Mutating a nanobody against the heme-degrading monooxygenase HmoA

The target is HmoA from Actinomycetes: MTVFVTVAAKVKPGSGPGFEEAFAKVSATVKGTPGHVSDRLLRDGSDADRFVLLGTWESEEKFRAWEDAPVHREMTVPFREFWAGPVERTIYHLAVDGADAPGAGR

The starting nanobody, numbered sequentially along its chain: QVQLVESGGGLVRTGGSLRLSCAASGSNSGSIRTKWYRQAPGLQREWIATISYAGPIEYASSVEGRFTGSRENEETVYLYLNNLEPEDTAVYYCEVYLHWQDETYWGQGTQVTVSS

Folding the sequences together gives this model.
Amino acid sequence: MTVFVTVAAKVKPGSGPGFEEAFAKVSATVKGTPGHVSDRLLRDGSDADRFVLLGTWESEEKFRAWEDAPVHREMTVPFREFWAGPVERTIYHLAVDGADAPGAGR
Amino acid sequence: QVQLVESGGGLVRTGGSLRLSCAASGSNSGSIRTKWYRQAPGLQREWIATISYAGPIEYASSVEGRFTGSRENEETVYLYLNNLEPEDTAVYYCEVYLHWQDETYWGQGTQVTVSS
């Protein structure tokens, strides 16, 4: 079932606009990868240098197959110069979709 | 920031078994690929196994069928060494690659000695 993947990191001070352009390039190359559904870049409302890449994938298996493949390194090269600290990746499984909540469909 | 600890080495007789472990603490990424290497005295470092999260574990032909890898979690993997021969005597190293940082770390190694 669909999974949501976050990649959270700080970027170098003042490099946000450049990082946003880098995301657009990576997003374009990832589109069409088996199992990839969509991605978005989120900017922290309280820290302009902190971002979350939010990806949606058909399954954890499909995401990990891409992440483990040599092509992942090639696709994500544009991010490398921007990191200003640890990069934290987390895989979330959908627990509840609010659209499917009891009473929502009435 | 990442710290690698290999352990499980030791002295065993021919035909014996050992379990090596590689623990990559402090990474925060949760996304790593681990490789095992070994280096016998006077020889070049030799790749012996790759443990990715997805797909089958890959082995060098020299150890296939005798060595078995497994993953406990994102940070810790094992290498089971079975039917050890004197030629398996070496320092065994783990190499950890962090996918999102594109960074590689090496452990300091664990000695395996196989006596006749």

All structures and binding effects described here are computed predictions, not measurements.

Q: What happens when the nanobody's Asn28 goes to Val in CDR1 and Tyr53 to Leu in CDR2?

A: Predicted binding is about the same, so the starting design stays as the reference, the best design so far. Leu53 keeps tyrosine's contact with target Arg64 and its backbone hydrogen bond to Asp68, and also rests against Glu67 and Asp68. Val28 gives up only glancing contacts.

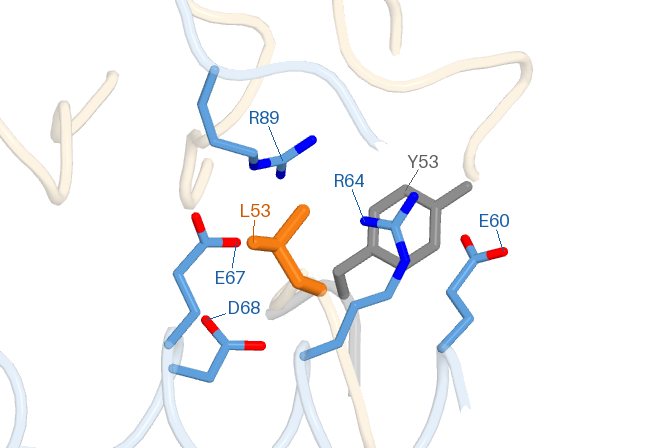
Tyr53 to Leu, with the old side chain gray, the new one orange, and target residues including Arg64, Glu67 and Asp68 blue. In every panel, a dashed line is a polar contact in that particular model; some don't hold up in repeat predictions, and the text doesn't count them.

Q: What about Ser31 to Gly in CDR1 with Ala54 to Ser in CDR2?

A: This pair is predicted to strengthen binding and becomes the reference. Ser54 keeps alanine's backbone hydrogen bond to target Asp68 and adds one through its hydroxyl, a good partner for a carboxylate. That may outweigh losing Ser31's bond to target Glu67, though neither mutation is tested alone.

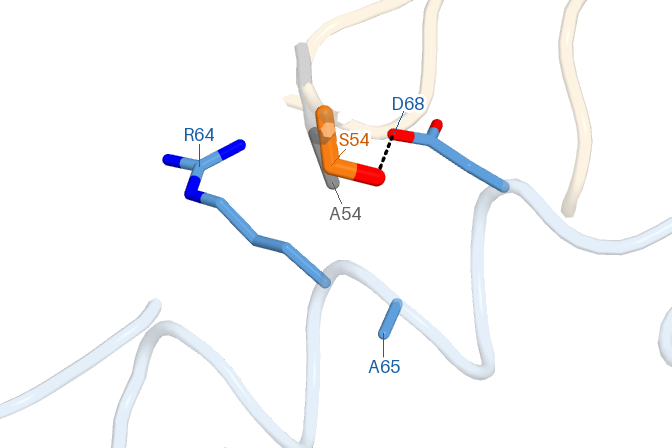
Ala54 to Ser beside target Arg64, Ala65 and Asp68.

Q: How does Tyr53 to Gln fare alongside Tyr97 to Asp in CDR3?

A: Predicted binding is weaker. Gln53 adds hydrogen bonds to target Arg64, Glu67 and Arg89, but Asp97 loses tyrosine's light touch on target Arg73, and the binder's Asp102 no longer lies against that arginine. The new bonds may not repay the packing lost here and elsewhere.

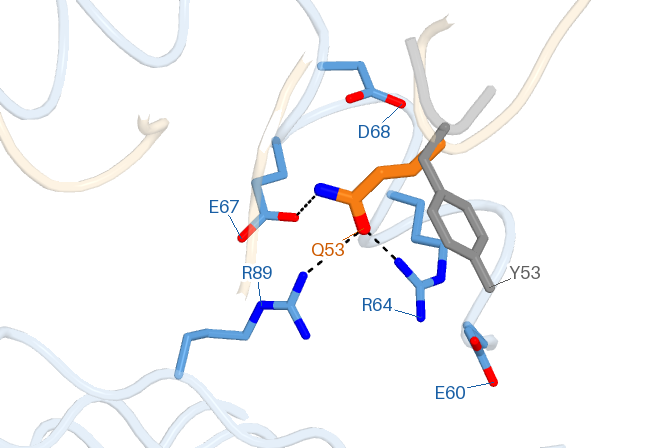
Tyr53 to Gln among target Arg64, Glu67, Asp68 and Arg89.

Q: What comes of Ser29 to Thr in CDR1, with Tyr53 to Trp and Ser54 to Thr?

A: Predicted binding is essentially unchanged, and the reference stands. Trp53 meets target Arg64 and Asp68 as tyrosine does, while Thr54 preserves the hydroxyl bond to target Asp68. Position 29 has little contact to lose.

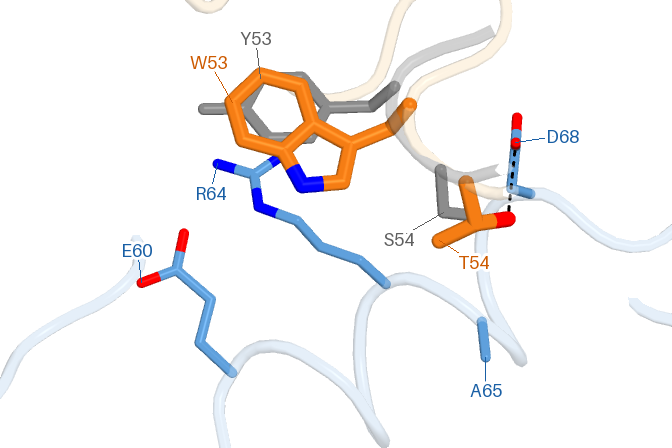
Ser54 to Thr and Tyr53 to Trp near target Arg64 and Asp68.

Q: What if Pro56 goes to Lys in CDR2 and Tyr97 to Trp?

A: Predicted binding is much weaker, and the nanobody cannot be placed reliably on the target. In the reference, Pro56 makes no lasting contact and Tyr97 only grazes target Arg73, so the contacts do not explain the loss.

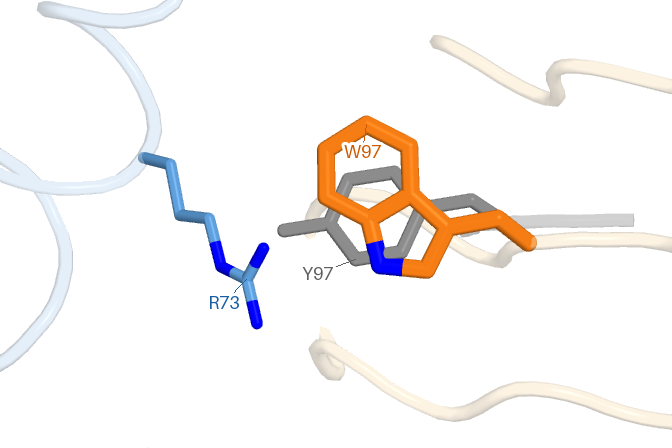
Tyr97 to Trp with target Arg73.

Q: What is the effect of Asn28 to Ile with Gln101 to Pro in CDR3?

A: These mutations are predicted to weaken binding greatly, leaving no dependable model of the complex. In the reference, Asn28 hydrogen-bonds to target Glu88 and Gln101 to the backbone of target Val87. Neither new side chain can make such bonds, and proline may also distort CDR3.

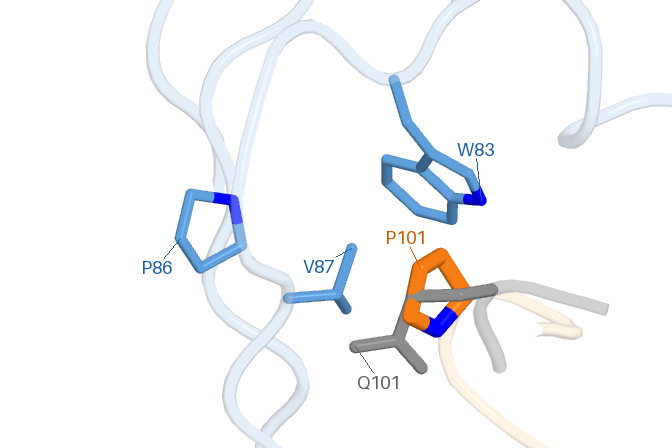
Gln101 to Pro with target Trp83, Pro86 and Val87.

Q: How does CDR2 respond to Ser52 to Gly, Tyr53 to Arg and Ser54 to Arg?

A: The variant has far weaker predicted binding. Arg53 forms salt bridges with target Glu67 and Asp68 but sits near the target's positive Arg64 and Arg89. Meanwhile, binder positions 52, 54 and 99 lose their hold on target Asp68. Charge repulsion and those losses plausibly both contribute.

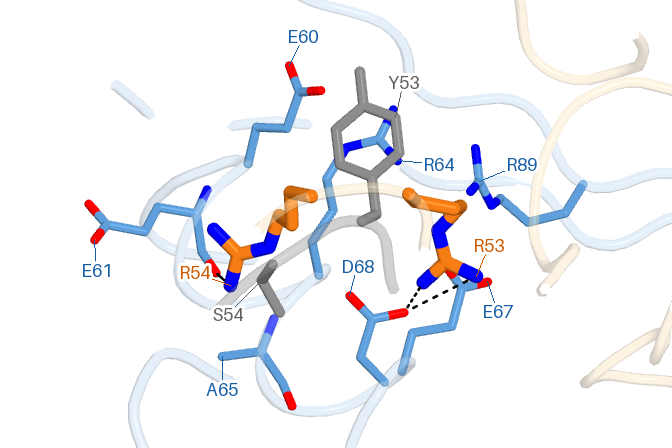
Tyr53 to Arg and Ser54 to Arg among target Glu61, Arg64, Glu67, Asp68 and Arg89.

Q: What about His99 to Tyr and Trp100 to Pro, both in CDR3?

A: Predicted binding is much weaker, with no trustworthy placement. In the reference, His99 engages target Glu67 and Asp68, while Trp100 nestles among target Val7, Phe63, Trp66, His72, Thr76, Phe79, Val87 and Arg89. Proline probably cannot fill that largely hydrophobic pocket, although this variant does not separate the mutations.

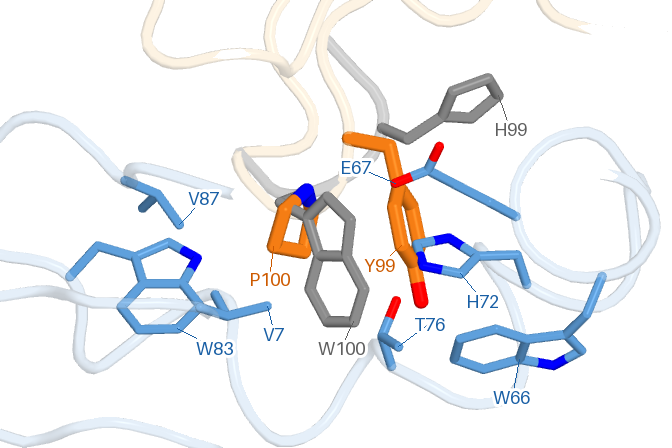
Trp100 to Pro and His99 to Tyr, with the variant laid onto the earlier design's pose, near target Val7, Trp66, Glu67 and His72.

Q: What do Ser29 to Asp and Gly30 to Tyr do in CDR1?

A: They leave predicted binding about level and are not kept. Both original residues only brush target Arg89. Tyr30 does likewise and Asp29 makes no stable contact, so little changes at the interface.

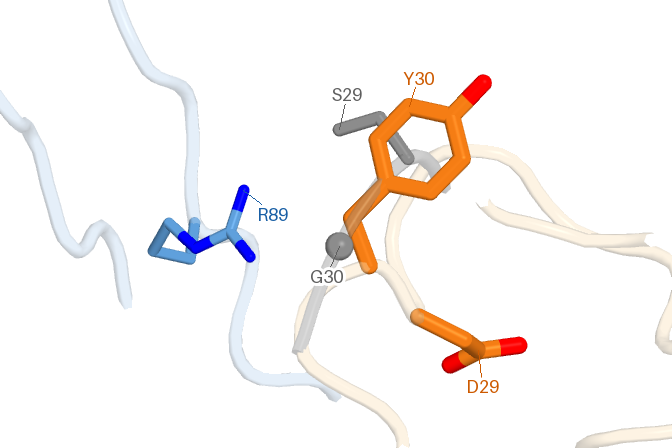
Ser29 to Asp and Gly30 to Tyr near target Arg89, with the old binder laid onto the new pose.

Q: And Gly30 to Leu with Ser54 to Glu?

A: This combination is predicted to weaken binding sharply. Glu54 loses serine's side-chain bond to target Asp68 and brings a negative charge close to target Glu61, a likely mismatch. Leu30 only skims the target, but the binder's Asn28 stops packing against target Glu88, so CDR1 may share the cost.

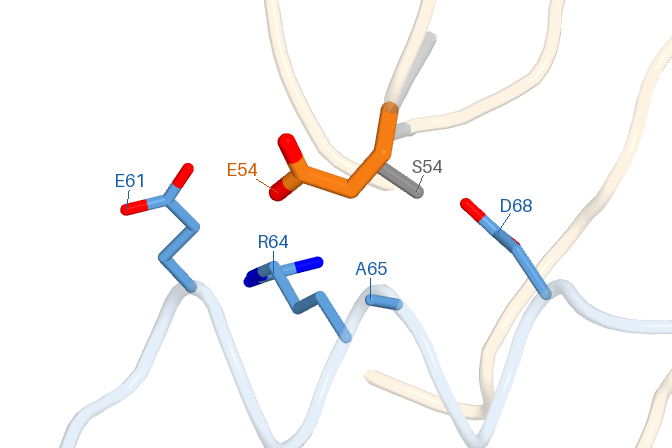
Ser54 to Glu beside target Glu61, Arg64 and Asp68.

Q: What happens with Tyr53 to Ser and His99 to Tyr?

A: Predicted binding is stronger, and both mutations join the reference. Ser53 replaces ring packing with hydrogen bonds to target Arg64 and Glu67, which may suit this charged patch. Tyr99 loses histidine's bond to the backbone of target Glu67 but keeps its other contacts with Glu67 and Asp68. Its acceptance here points to Trp100 to Pro as the likelier cause of that earlier pair's loss.

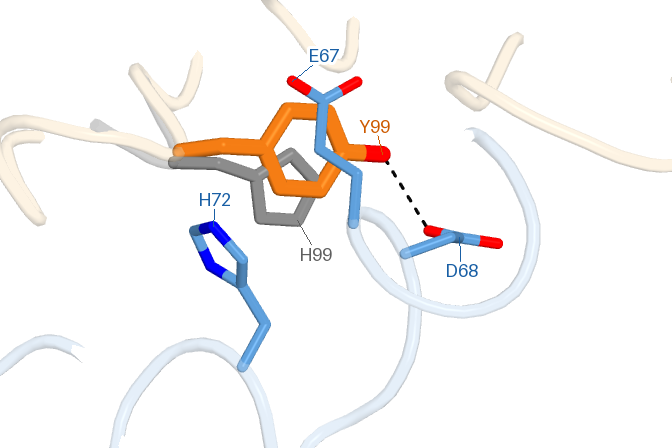
His99 to Tyr beside target Glu67, Asp68 and His72.

Q: How do Ser52 to Leu, Pro56 to Lys and Ile57 to Thr fare in CDR2?

A: Together they are predicted to strengthen binding, and all are carried forward. Leu52 rests against target Asp68, which serine hardly reaches in the previous reference. Positions 56 and 57 have no persistent contact before or after. The binder's Ser53 trades its bond to target Glu67 for bonds to Asp68 and Arg89, and Tyr99's backbone bonds to target Arg80, so the gain may be partly indirect. Lys56's presence also shifts suspicion for its earlier result toward Trp97.

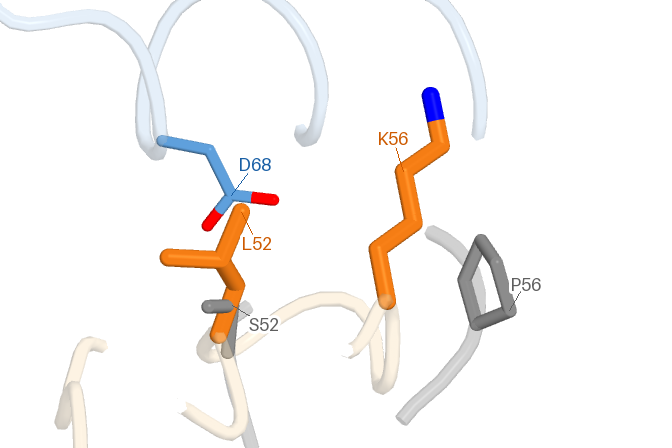
Ser52 to Leu and Pro56 to Lys with target Asp68.

Q: What follows from Gly30 to Phe, Ser53 to Met and Tyr97 to Ile?

A: Predicted binding is far weaker, and the nanobody shifts on the target. Gly30 in the current reference shares a backbone-to-backbone hydrogen bond with target Arg89, whereas Phe30 simply leans on it. Met53 touches target Glu67 but loses serine's hydrogen bonds. Ile97 stays peripheral, suggesting that the lost bonds matter more.

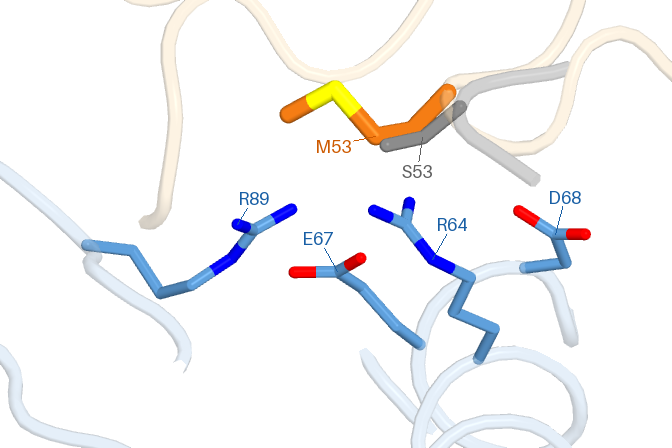
Ser53 to Met among target Arg64, Glu67, Asp68 and Arg89.

Q: What about Leu52 to Asn, Trp100 to Val and Gln101 to Leu?

A: The variant is predicted to weaken binding substantially. Val100 still reaches target Val7 and Val87 but loses Trp66, His72, Thr76, Phe79 and the hydrogen bond to Glu67. Leu101 drops the bond to target Val87, while Asn52 gains one to target Asp68. An underfilled pocket is a likely cause.

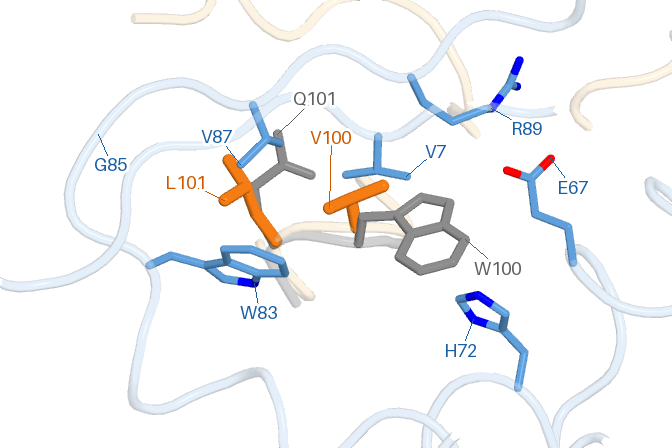
Trp100 to Val and Gln101 to Leu near target Val7, Glu67, His72, Trp83 and Val87.

Q: What if Gly30 goes to Thr, Leu52 to Val and, in CDR3, Asp102 to Leu?

A: Much weaker binding is predicted. Leu102 still lies against target Arg73 and Arg80 but cannot make aspartate's salt bridges with them. Thr30 loses the backbone bond to target Arg89, while Val52 keeps contact with target Asp68. Hydrophobic packing seems a poor substitute for the lost polar interactions.

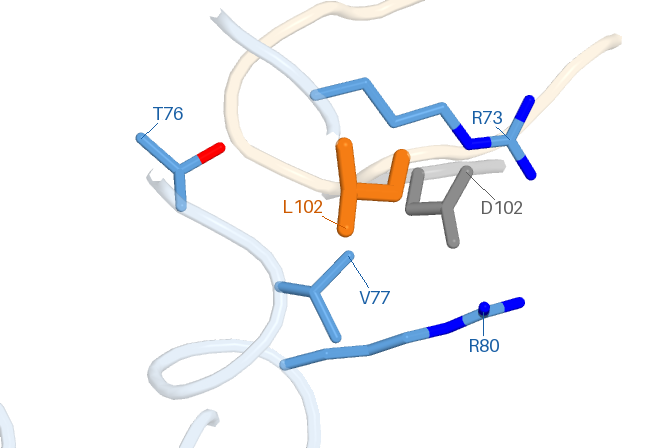
Asp102 to Leu beside target Arg73, Val77 and Arg80.

Q: How does Gly30 to Pro fare with Ser53 to Tyr?

A: Predicted binding is far weaker, and the complex has no reliable geometry. Proline restricts the backbone and lacks an amide hydrogen, which could disrupt Gly30's pairing with target Arg89. Earlier references accommodate Tyr53, though restoring it may sacrifice serine's hydrogen bonds.

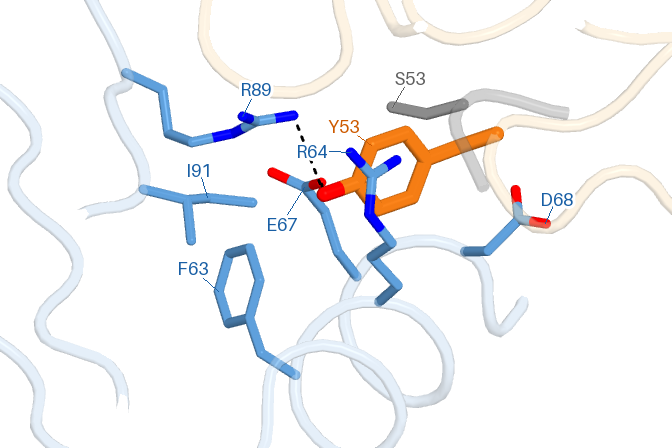
Ser53 to Tyr with target Arg64, Glu67, Asp68 and Arg89.

Q: What do Ser53 to Asn, Tyr97 to Gln and Asp102 to Gln do?

A: They are predicted to weaken binding. Asn53 keeps side-chain bonds to target Arg64 and Arg89 but loses serine's backbone bonds. Gln97 gains a hydrogen bond to target Arg73, yet neutral Gln102 forfeits the salt bridges to target Arg73 and Arg80. The binder's framework Glu74 also loses its bridges to target Arg64 and Arg89, so reduced charge pairing is a plausible explanation.

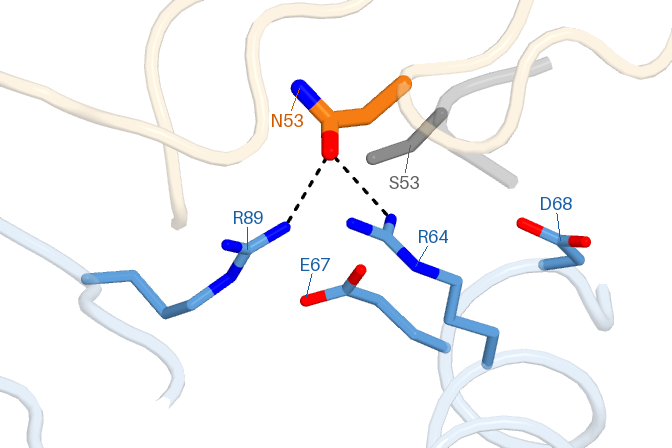
Ser53 to Asn among target Arg64, Glu67, Asp68 and Arg89.

Q: What happens with Gly30 to Val, Gly31 to Gln and Ser53 to Phe?

A: Predicted binding is much weaker, and the placement is too uncertain to read new contacts. Phe53 has no hydroxyl for target Arg64 and Arg89, and replacing both glycines may hinder CDR1's approach to that same Arg89.

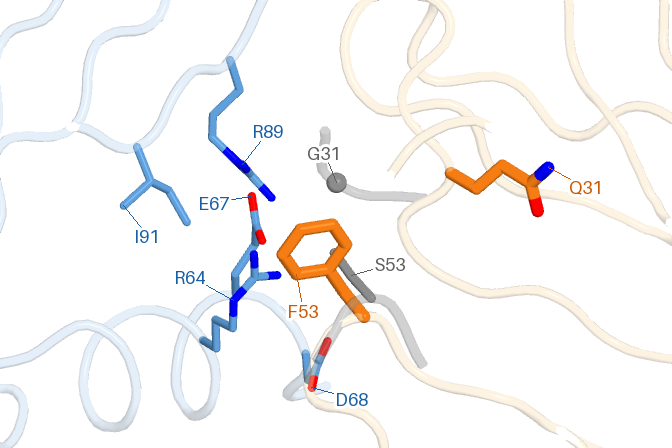
Ser53 to Phe and Gly31 to Gln, with the variant laid onto the earlier design's pose, near target Arg64, Glu67, Asp68 and Arg89.

The best design overall carries Ser31 to Gly, Ser52 to Leu, Tyr53 to Ser, Ala54 to Ser, Pro56 to Lys, Ile57 to Thr and His99 to Tyr. Its predicted binding is much stronger than the starting nanobody's, and its interface is modelled with confidence.

Its sequence is: QVQLVESGGGLVRTGGSLRLSCAASGSNSGGIRTKWYRQAPGLQREWIATILSSGKTEYASSVEGRFTGSRENEETVYLYLNNLEPEDTAVYYCEVYLYWQDETYWGQGTQVTVSS

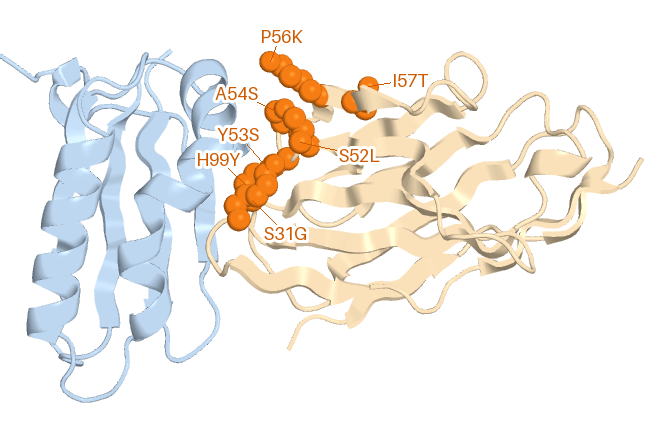
The whole final complex, with the target pale blue, the binder pale orange and side chains that differ from the start as orange spheres.

For this target, the predictions favor a CDR3 that combines a large aromatic anchor with matched charge. The binder's Trp100 fills the pocket lined by target Val7, Trp66, His72, Thr76, Phe79 and Val87, and its acidic Asp102 pairs with target Arg73 and Arg80. Alongside them, Tyr99 offers a ring and a hydrogen bond to target Asp68, and polar Gln101 bonds to the backbone of target Val87. In the framework, Glu74 supplies an acid for target Arg64 and Arg89.

In CDR2, they favor small hydroxyl side chains at 53 and 54, bonding to target Arg64, Asp68 and Arg89, with leucine packing beside them at 52. In CDR1, glycine is the safest choice at 30. Tyrosine is tolerated in a reference where that position only grazes the target, but every replacement tried where its backbone pairs with target Arg89 comes with much weaker predicted binding.

Since every variant combines mutations, these individual preferences are inferences. With that caveat, the predictions favor avoiding a smaller residue at binder position 100, a neutral one at 102, arginine at 53, either charge at 54, tryptophan at 97, proline at 30, 100 or 101, and a return to bulk at 53 once serine's hydrogen bonds are in place.